Nanobody variants modelled against the sulfur carrier protein ThiS

The target is the sulfur carrier protein ThiS from Leminorella grimontii: MQITLNDTPMELQDSAALSDLLVQLGHPTQGIAIAVNQTIVPKTAWETHRLYHGDSVLMFQAIAGG

The starting binder is a nanobody, numbered sequentially along its chain: QVQLVESGGGLVQAGGSLRLSCAASGSVFILSPMGWYRQAPGKERELVAAITLRLGRPYYADSVKGRFTISRDNAKNTVYLQMNSLKPEDTAVYYCAANSKDLYTSYWGQGTQVTVSS

All structures and effects on binding described here are predicted by computation, and none has been measured.

The first mutant combines P58T in CDR2 with A98W in CDR3, where the binder's Pro58 grazes target Gln38 and its Ala98 grazes target Phe60. The modelled interaction gets weaker, and the starting sequence remains the working design. Both new side chains stay marginal. Binder Tyr59 gains a hydrogen bond to target Ser56, but binder Leu47 and Ala50 leave Phe60. That lost packing may explain the decline, though either change could cause it.

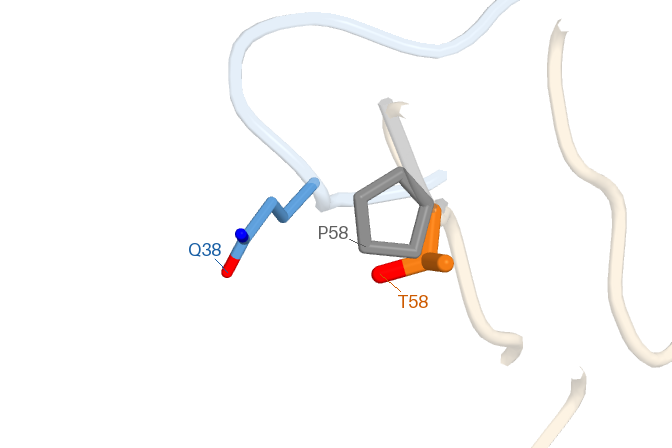
P58T beside target Gln38, with the old side chain in gray, the new one in orange and target residues in blue. These views use one predicted model apiece and draw its polar contacts as dashes; only those that persist from model to model count as bonds in the text.

Y59H replaces a CDR2 tyrosine that rests against target Ala35, Gln38 and Leu58. This mutant is more likely to bind, by the model, and becomes the working design. Histidine keeps those contacts, adds target Asn37 and Ser56, and hydrogen-bonds to the backbone of Gln38. Binder Thr52 also settles against target Asn6 and Leu58, and binder Lys65 against Gln38. The smaller ring, with its polar nitrogens, probably fits this partly polar patch better.

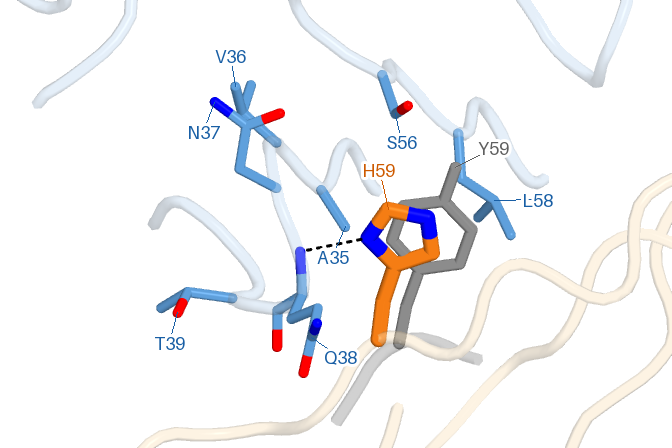
Y59H with target Ala35, Val36, Asn37, Gln38, Thr39, Ser56 and Leu58.

In CDR3, N99G removes a side chain from a residue that contacts target Phe60 and Gln61 and hydrogen-bonds to the Gln61 backbone. The modelled interaction is essentially unchanged, so Asn99 stays. Glycine only brushes Phe60, while binder Leu103 gains a backbone hydrogen bond to target His27. The new bond may offset the loss, or the asparagine may contribute little.

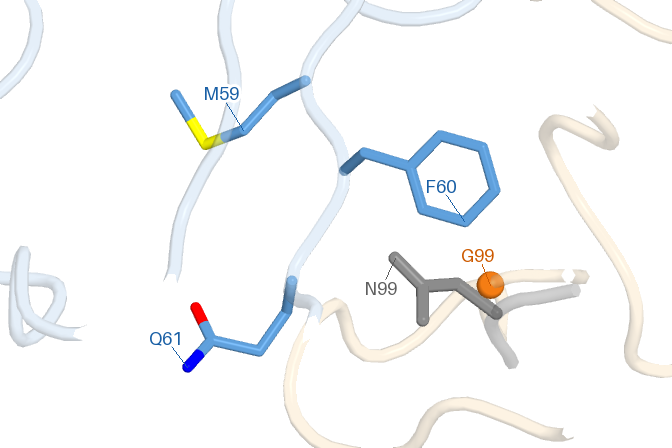
N99G with target Met59, Phe60 and Gln61.

S106G alters another CDR3 residue that hydrogen-bonds to the backbone of target Gln61. By the model, binding is about as likely as before, and the change is not kept. Glycine makes only glancing contact with target Ile63 and Gly65. The serine's bond seems dispensable, perhaps because water can satisfy the same groups.

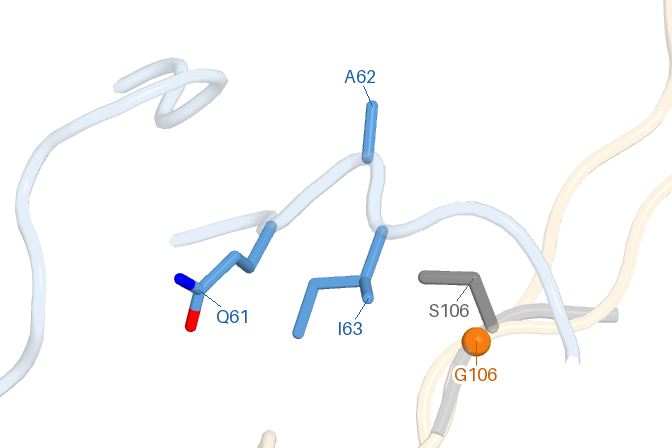
S106G with target Gln61, Ala62 and Ile63.

Pro33, in the binder's CDR1, lies against target Leu58 and Phe60. With P33Y the design is far less likely to bind, by the model, and proline is retained. No reliable placement of the nanobody emerges, so there are no new contacts to read. A tyrosine ring is probably too large for the space against these hydrophobic residues.

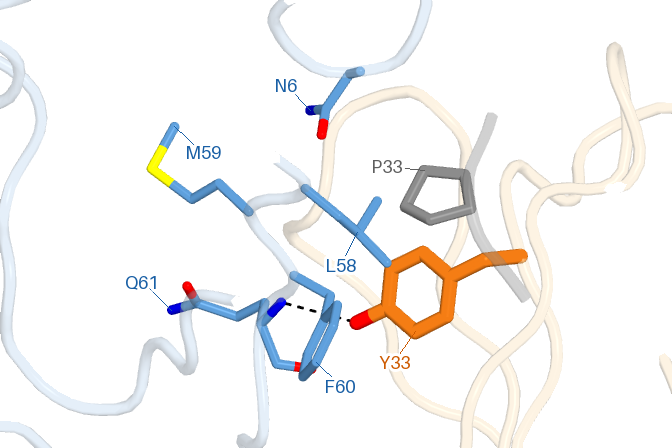
P33Y with target Asn6, Leu58, Met59, Phe60 and Gln61.

The next mutant pairs S32R in CDR1 with I51L in CDR2. The serine lightly touches target Asn6, and the isoleucine target Leu58. The modelled interaction gets much weaker, and both changes are discarded. Arg32 finds no consistent partner and Leu51 remains peripheral. Binder Arg57 comes to rest on target Ser56, while binder Leu47 loses target Phe60. These small shifts do not explain so large a decline.

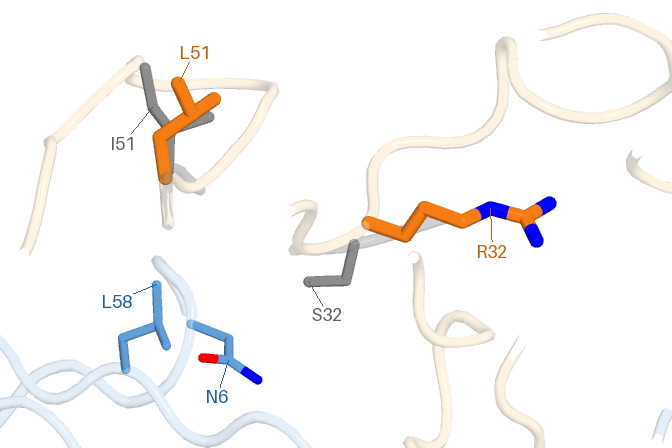
I51L and S32R with target Asn6 and Leu58.

P33A is made together with L55Y. Binder Pro33 contacts target Leu58 and Phe60, while Leu55, in CDR2, lies against target Asp7 and hydrogen-bonds to it through its own backbone. The modelled interaction gets stronger, and both changes enter the working design. Ala33 keeps only Phe60, and Tyr55 engages Asp7 as leucine did.

The gains lie nearby: binder Ser32 hydrogen-bonds to target Asn6, binder Arg57 forms a salt bridge with Asp7, and binder Leu103 reaches target Leu5. In exchange, binder Leu47 leaves Phe60, Thr52 leaves Leu58, and Arg54 loses its bond to the Asp7 backbone. The loops may be settling more favorably around Asn6 and Asp7, but neither change can be credited alone.

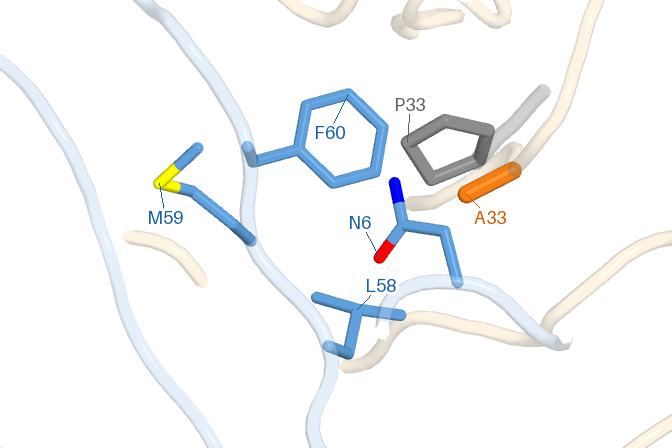
P33A with target Asn6, Leu58, Met59 and Phe60.

Y55D and L103F follow, replacing the tyrosine beside target Asp7 and a CDR3 leucine that contacts target Leu5, Asn6 and Met59. The model makes this mutant far less likely to bind, and it is dropped. Asp55 puts a negative charge next to Asp7, while Phe103 shifts to target His27, Met59, Phe60 and Gln61. Binder Ser32 and Thr52 lose Asn6, and binder Ala50 loses target Leu58. Charge repulsion is a plausible cause, although the larger ring may contribute.

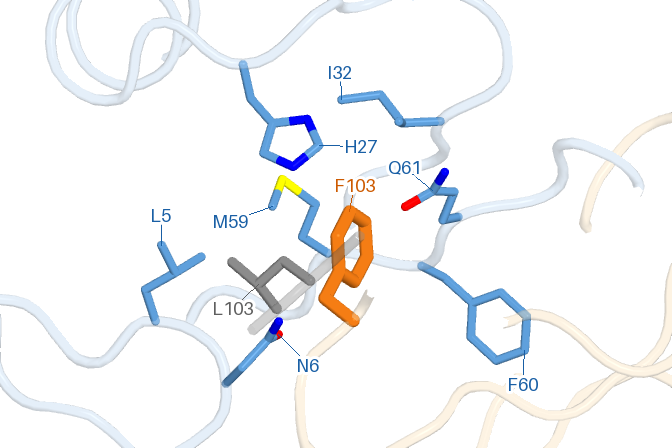
L103F with target Leu5, Asn6, His27, Ile32, Met59, Phe60 and Gln61.

Another mutant joins G35P in CDR1 to L103T. Binder Gly35 just reaches target Phe60, and Leu103 covers target Leu5, Asn6 and Met59. A much weaker modelled interaction results, so neither change is adopted. The complex has no dependable predicted arrangement. Proline could distort the strand that carries it, and threonine offers less hydrophobic surface than leucine, but these effects cannot be separated.

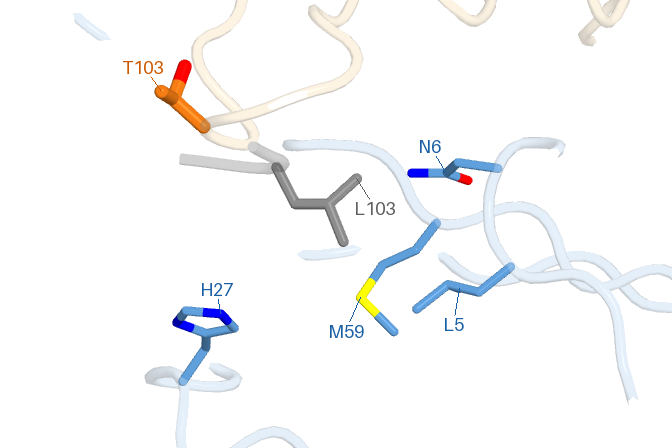
L103T with target Leu5, Asn6, His27 and Met59.

R54H changes a CDR2 arginine that touches target Asp7 and hydrogen-bonds to it through the binder's backbone. The modelled interaction holds steady, and arginine stays. Histidine preserves both the packing and the bond, which suggests that a full positive charge is unnecessary at this position.

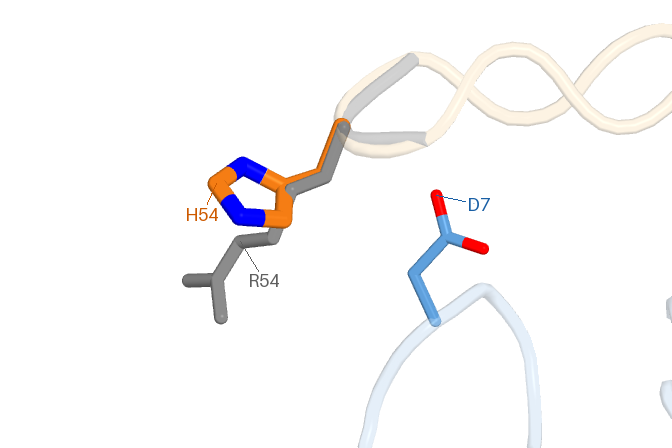
R54H with target Asp7.

T52I and R57Q alter the same loop. Binder Thr52 contacts target Asn6 and Asp7 and hydrogen-bonds to the latter, while Arg57 forms a salt bridge with Asp7 and a hydrogen bond with target Ser56. Binding becomes far less likely, by the model, and the pair is rejected. Ile52 retains only Asn6, Gln57 turns to target Gln38, and binder Arg54 and Tyr55 lose their backbone bonds to Asp7. Removing both the hydroxyl and the charge apparently undoes the loop's hold on the carboxylate.

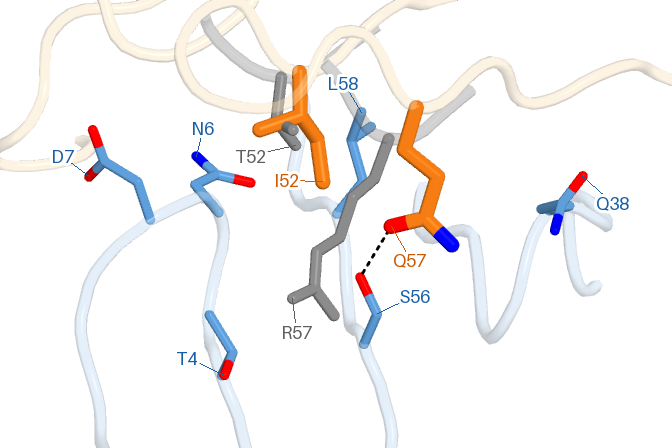
T52I and R57Q with target Thr4, Asn6, Asp7, Gln38, Ser56 and Leu58.

H59Y is next combined with N99L. Binder His59 contacts target Ala35, Asn37, Gln38 and Leu58 and bonds to the Gln38 backbone, while Asn99 touches target Phe60 and bonds to the Gln61 backbone. The modelled interaction weakens sharply, leaving the working design as it is. Tyr59 trades Asn37 for target Ser56 and Val57, and Leu99 keeps Phe60, but neither retains its hydrogen bond. Binder Ser106 also loses its bond to Gln61. The missing polar contacts may be responsible, in unknown shares.

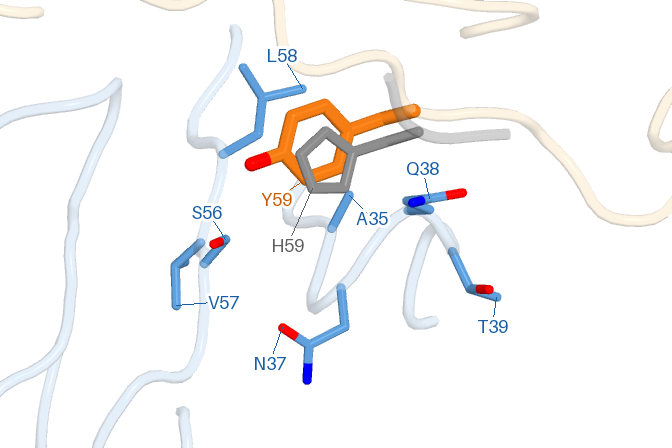
H59Y with target Ala35, Asn37, Gln38, Thr39, Ser56, Val57 and Leu58.

Y55V and A97T replace the binder's tyrosine against target Asp7 and a CDR3 alanine against target Phe60. This mutant is less likely to bind, by the model, and is set aside. Both new residues keep their predecessors' contacts, and binder Asn99 adds one with target Gln61. The contacts therefore offer no explanation for the decline.

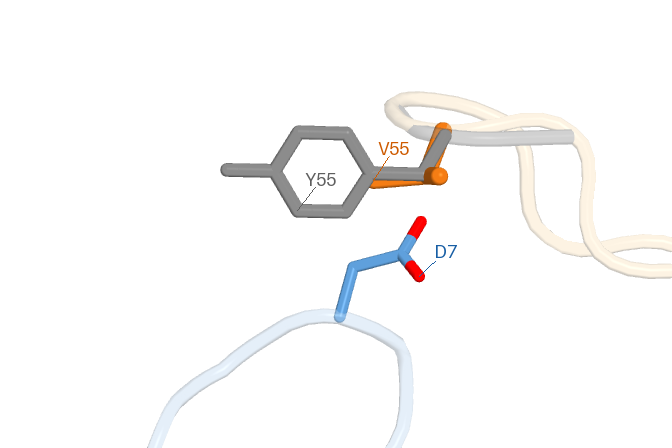
Y55V with target Asp7.

In the binder's CDR3, Tyr104 leans on target His27. Y104N makes the modelled interaction weaker, so tyrosine is kept. Asparagine scarcely reaches His27. Although binder Asn99 gains target Gln61, binder Leu103 loses target Leu5 and Asn6, and Ser32 loses its bond to Asn6. The aromatic ring probably both supplies packing and helps to position the neighboring leucine.

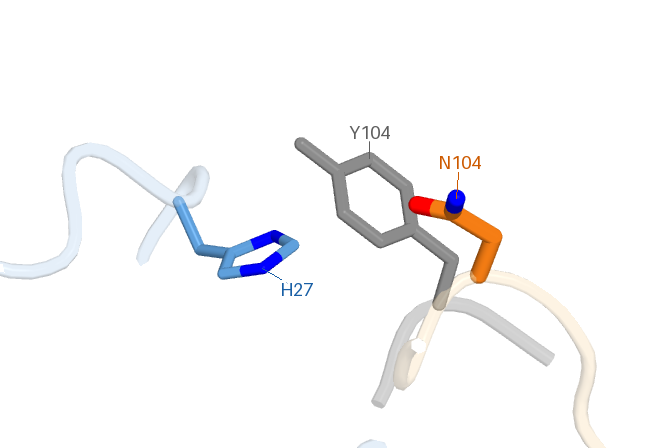
Y104N with target His27.

H59Y is then made alone, removing the histidine that contacts target Ala35, Asn37, Gln38 and Leu58 and bonds to the Gln38 backbone. By the model the mutant is far less likely to bind, and His59 stays. Tyrosine loses Asn37 and the hydrogen bond. Binder Ser32 and Thr52 also lose target Asn6 and Ala50 loses Leu58, though Asn99 gains target Gln61. Histidine thus seems to help seat the wider interface, and its removal could suffice to explain the result with N99L.

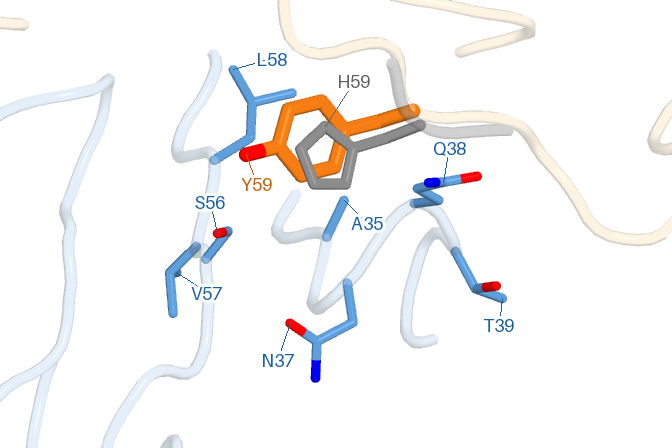
H59Y with target Ala35, Asn37, Gln38, Thr39, Ser56, Val57 and Leu58.

A33W puts tryptophan in place of the CDR1 alanine that rests on target Phe60. The modelled interaction becomes much weaker, and alanine remains. As with tyrosine here, the model cannot place the nanobody with confidence. Proline and alanine are both accommodated, so the likely limit is size.

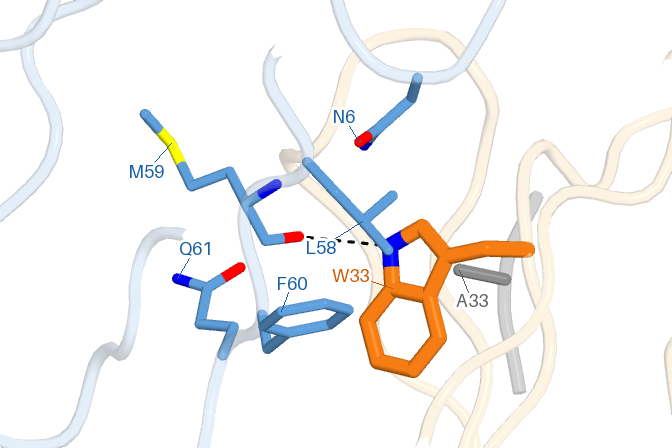
A33W with target Asn6, Leu58, Met59, Phe60 and Gln61.

N99Q lengthens by one methylene the CDR3 side chain that touches target Phe60 and bonds to the Gln61 backbone. The mutant is more likely to bind, by the model, and becomes the working design. Glutamine keeps both interactions, while framework Trp108 of the binder gains target Ala64 and binder Thr52 loses target Asn6. Since glycine here made little difference, the bond's mere presence is unlikely to be the reason. The longer reach may let it form with a better fit around it.

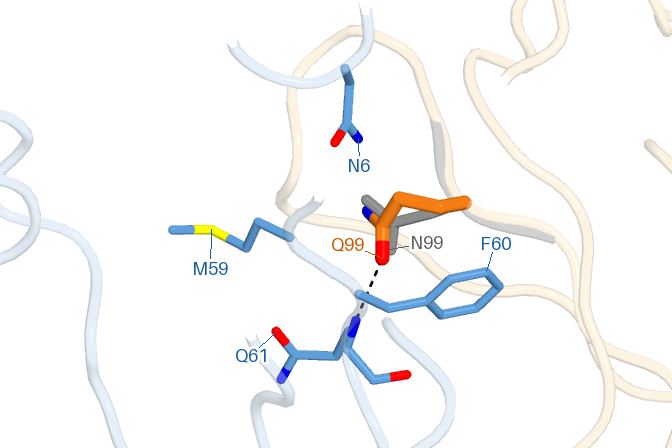
N99Q with target Asn6, Met59, Phe60 and Gln61.

R54L returns to the binder arginine that lies against target Asp7 and bonds to it through the main chain. No appreciable change appears in the modelled interaction, and the change is not carried forward. Leucine maintains the same contacts, as histidine did, so this position appears to act mainly through its backbone.

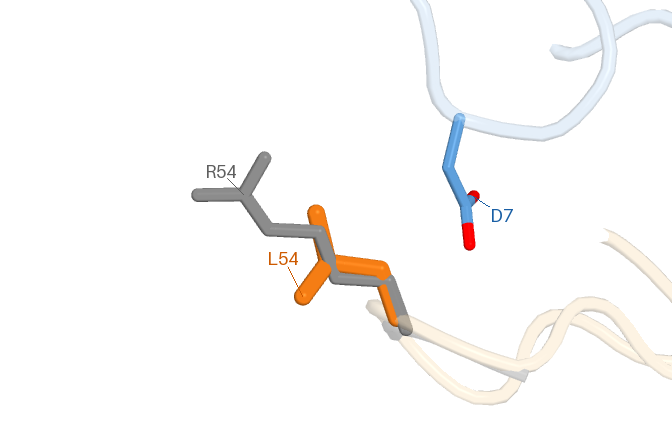
R54L with target Asp7.

M34F replaces a CDR1 methionine that is only in slight contact with target Phe60. The mutant is about as likely to bind as the working design, by the model, and methionine is retained. Phenylalanine is equally marginal, and binder Ala50 loses Phe60 without evident cost. This side chain probably faces mostly into the nanobody.

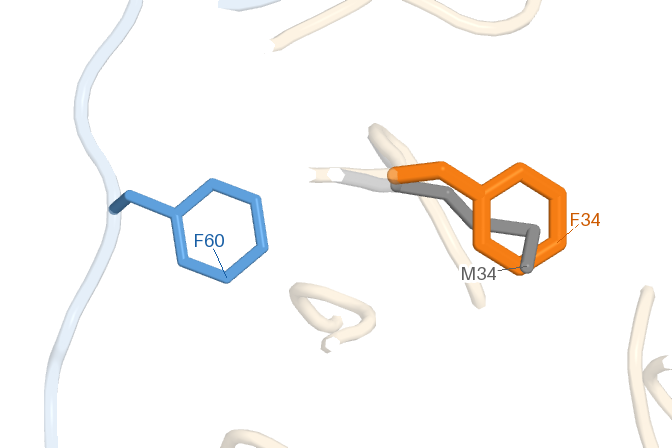
M34F with target Phe60.

The best design overall carries P33A, L55Y, Y59H and N99Q. Its interface is predicted with confidence, and by the model it is far more likely to bind than the starting nanobody.

Its sequence is: QVQLVESGGGLVQAGGSLRLSCAASGSVFILSAMGWYRQAPGKERELVAAITLRYGRPHYADSVKGRFTISRDNAKNTVYLQMNSLKPEDTAVYYCAAQSKDLYTSYWGQGTQVTVSS

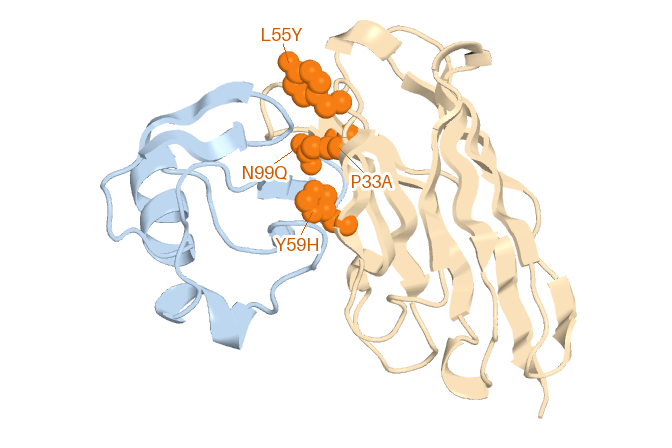
The whole final complex, with the target in pale blue, the binder in pale orange and side chains that differ from the start as orange spheres.

The predictions favor a binder that covers the hydrophobic strand residues Leu58 and Phe60 of ThiS closely and meets the surrounding loops with polar groups. Binder Ala33, Ala50 and Ala97 sit against Phe60, with framework Tyr37 alongside, and position 33 should stay small. At target Asp7, the favored arrangement is a hydroxyl at binder position 52, a positive charge at 57 and backbone hydrogen bonds from 54 and 55, although the first two were only changed together. The side chain at 54 can vary.

Near target Gln38, the model prefers histidine to tyrosine at binder position 59, beside the backbone pairing of framework Tyr60 with target Gln38 and Ile40. In CDR3 it favors glutamine at 99, reaching the target's Gln61 backbone, and an aromatic ring at 104 against target His27. Leucine at 103 is worth keeping against target Leu5 and Met59, while the serine at 106 appears optional. The predictions argue against large rings at 33 and against stripping the polar groups around Asp7. Less certainly, because each came with another change, they also disfavor an acidic residue at 55 and proline at 35.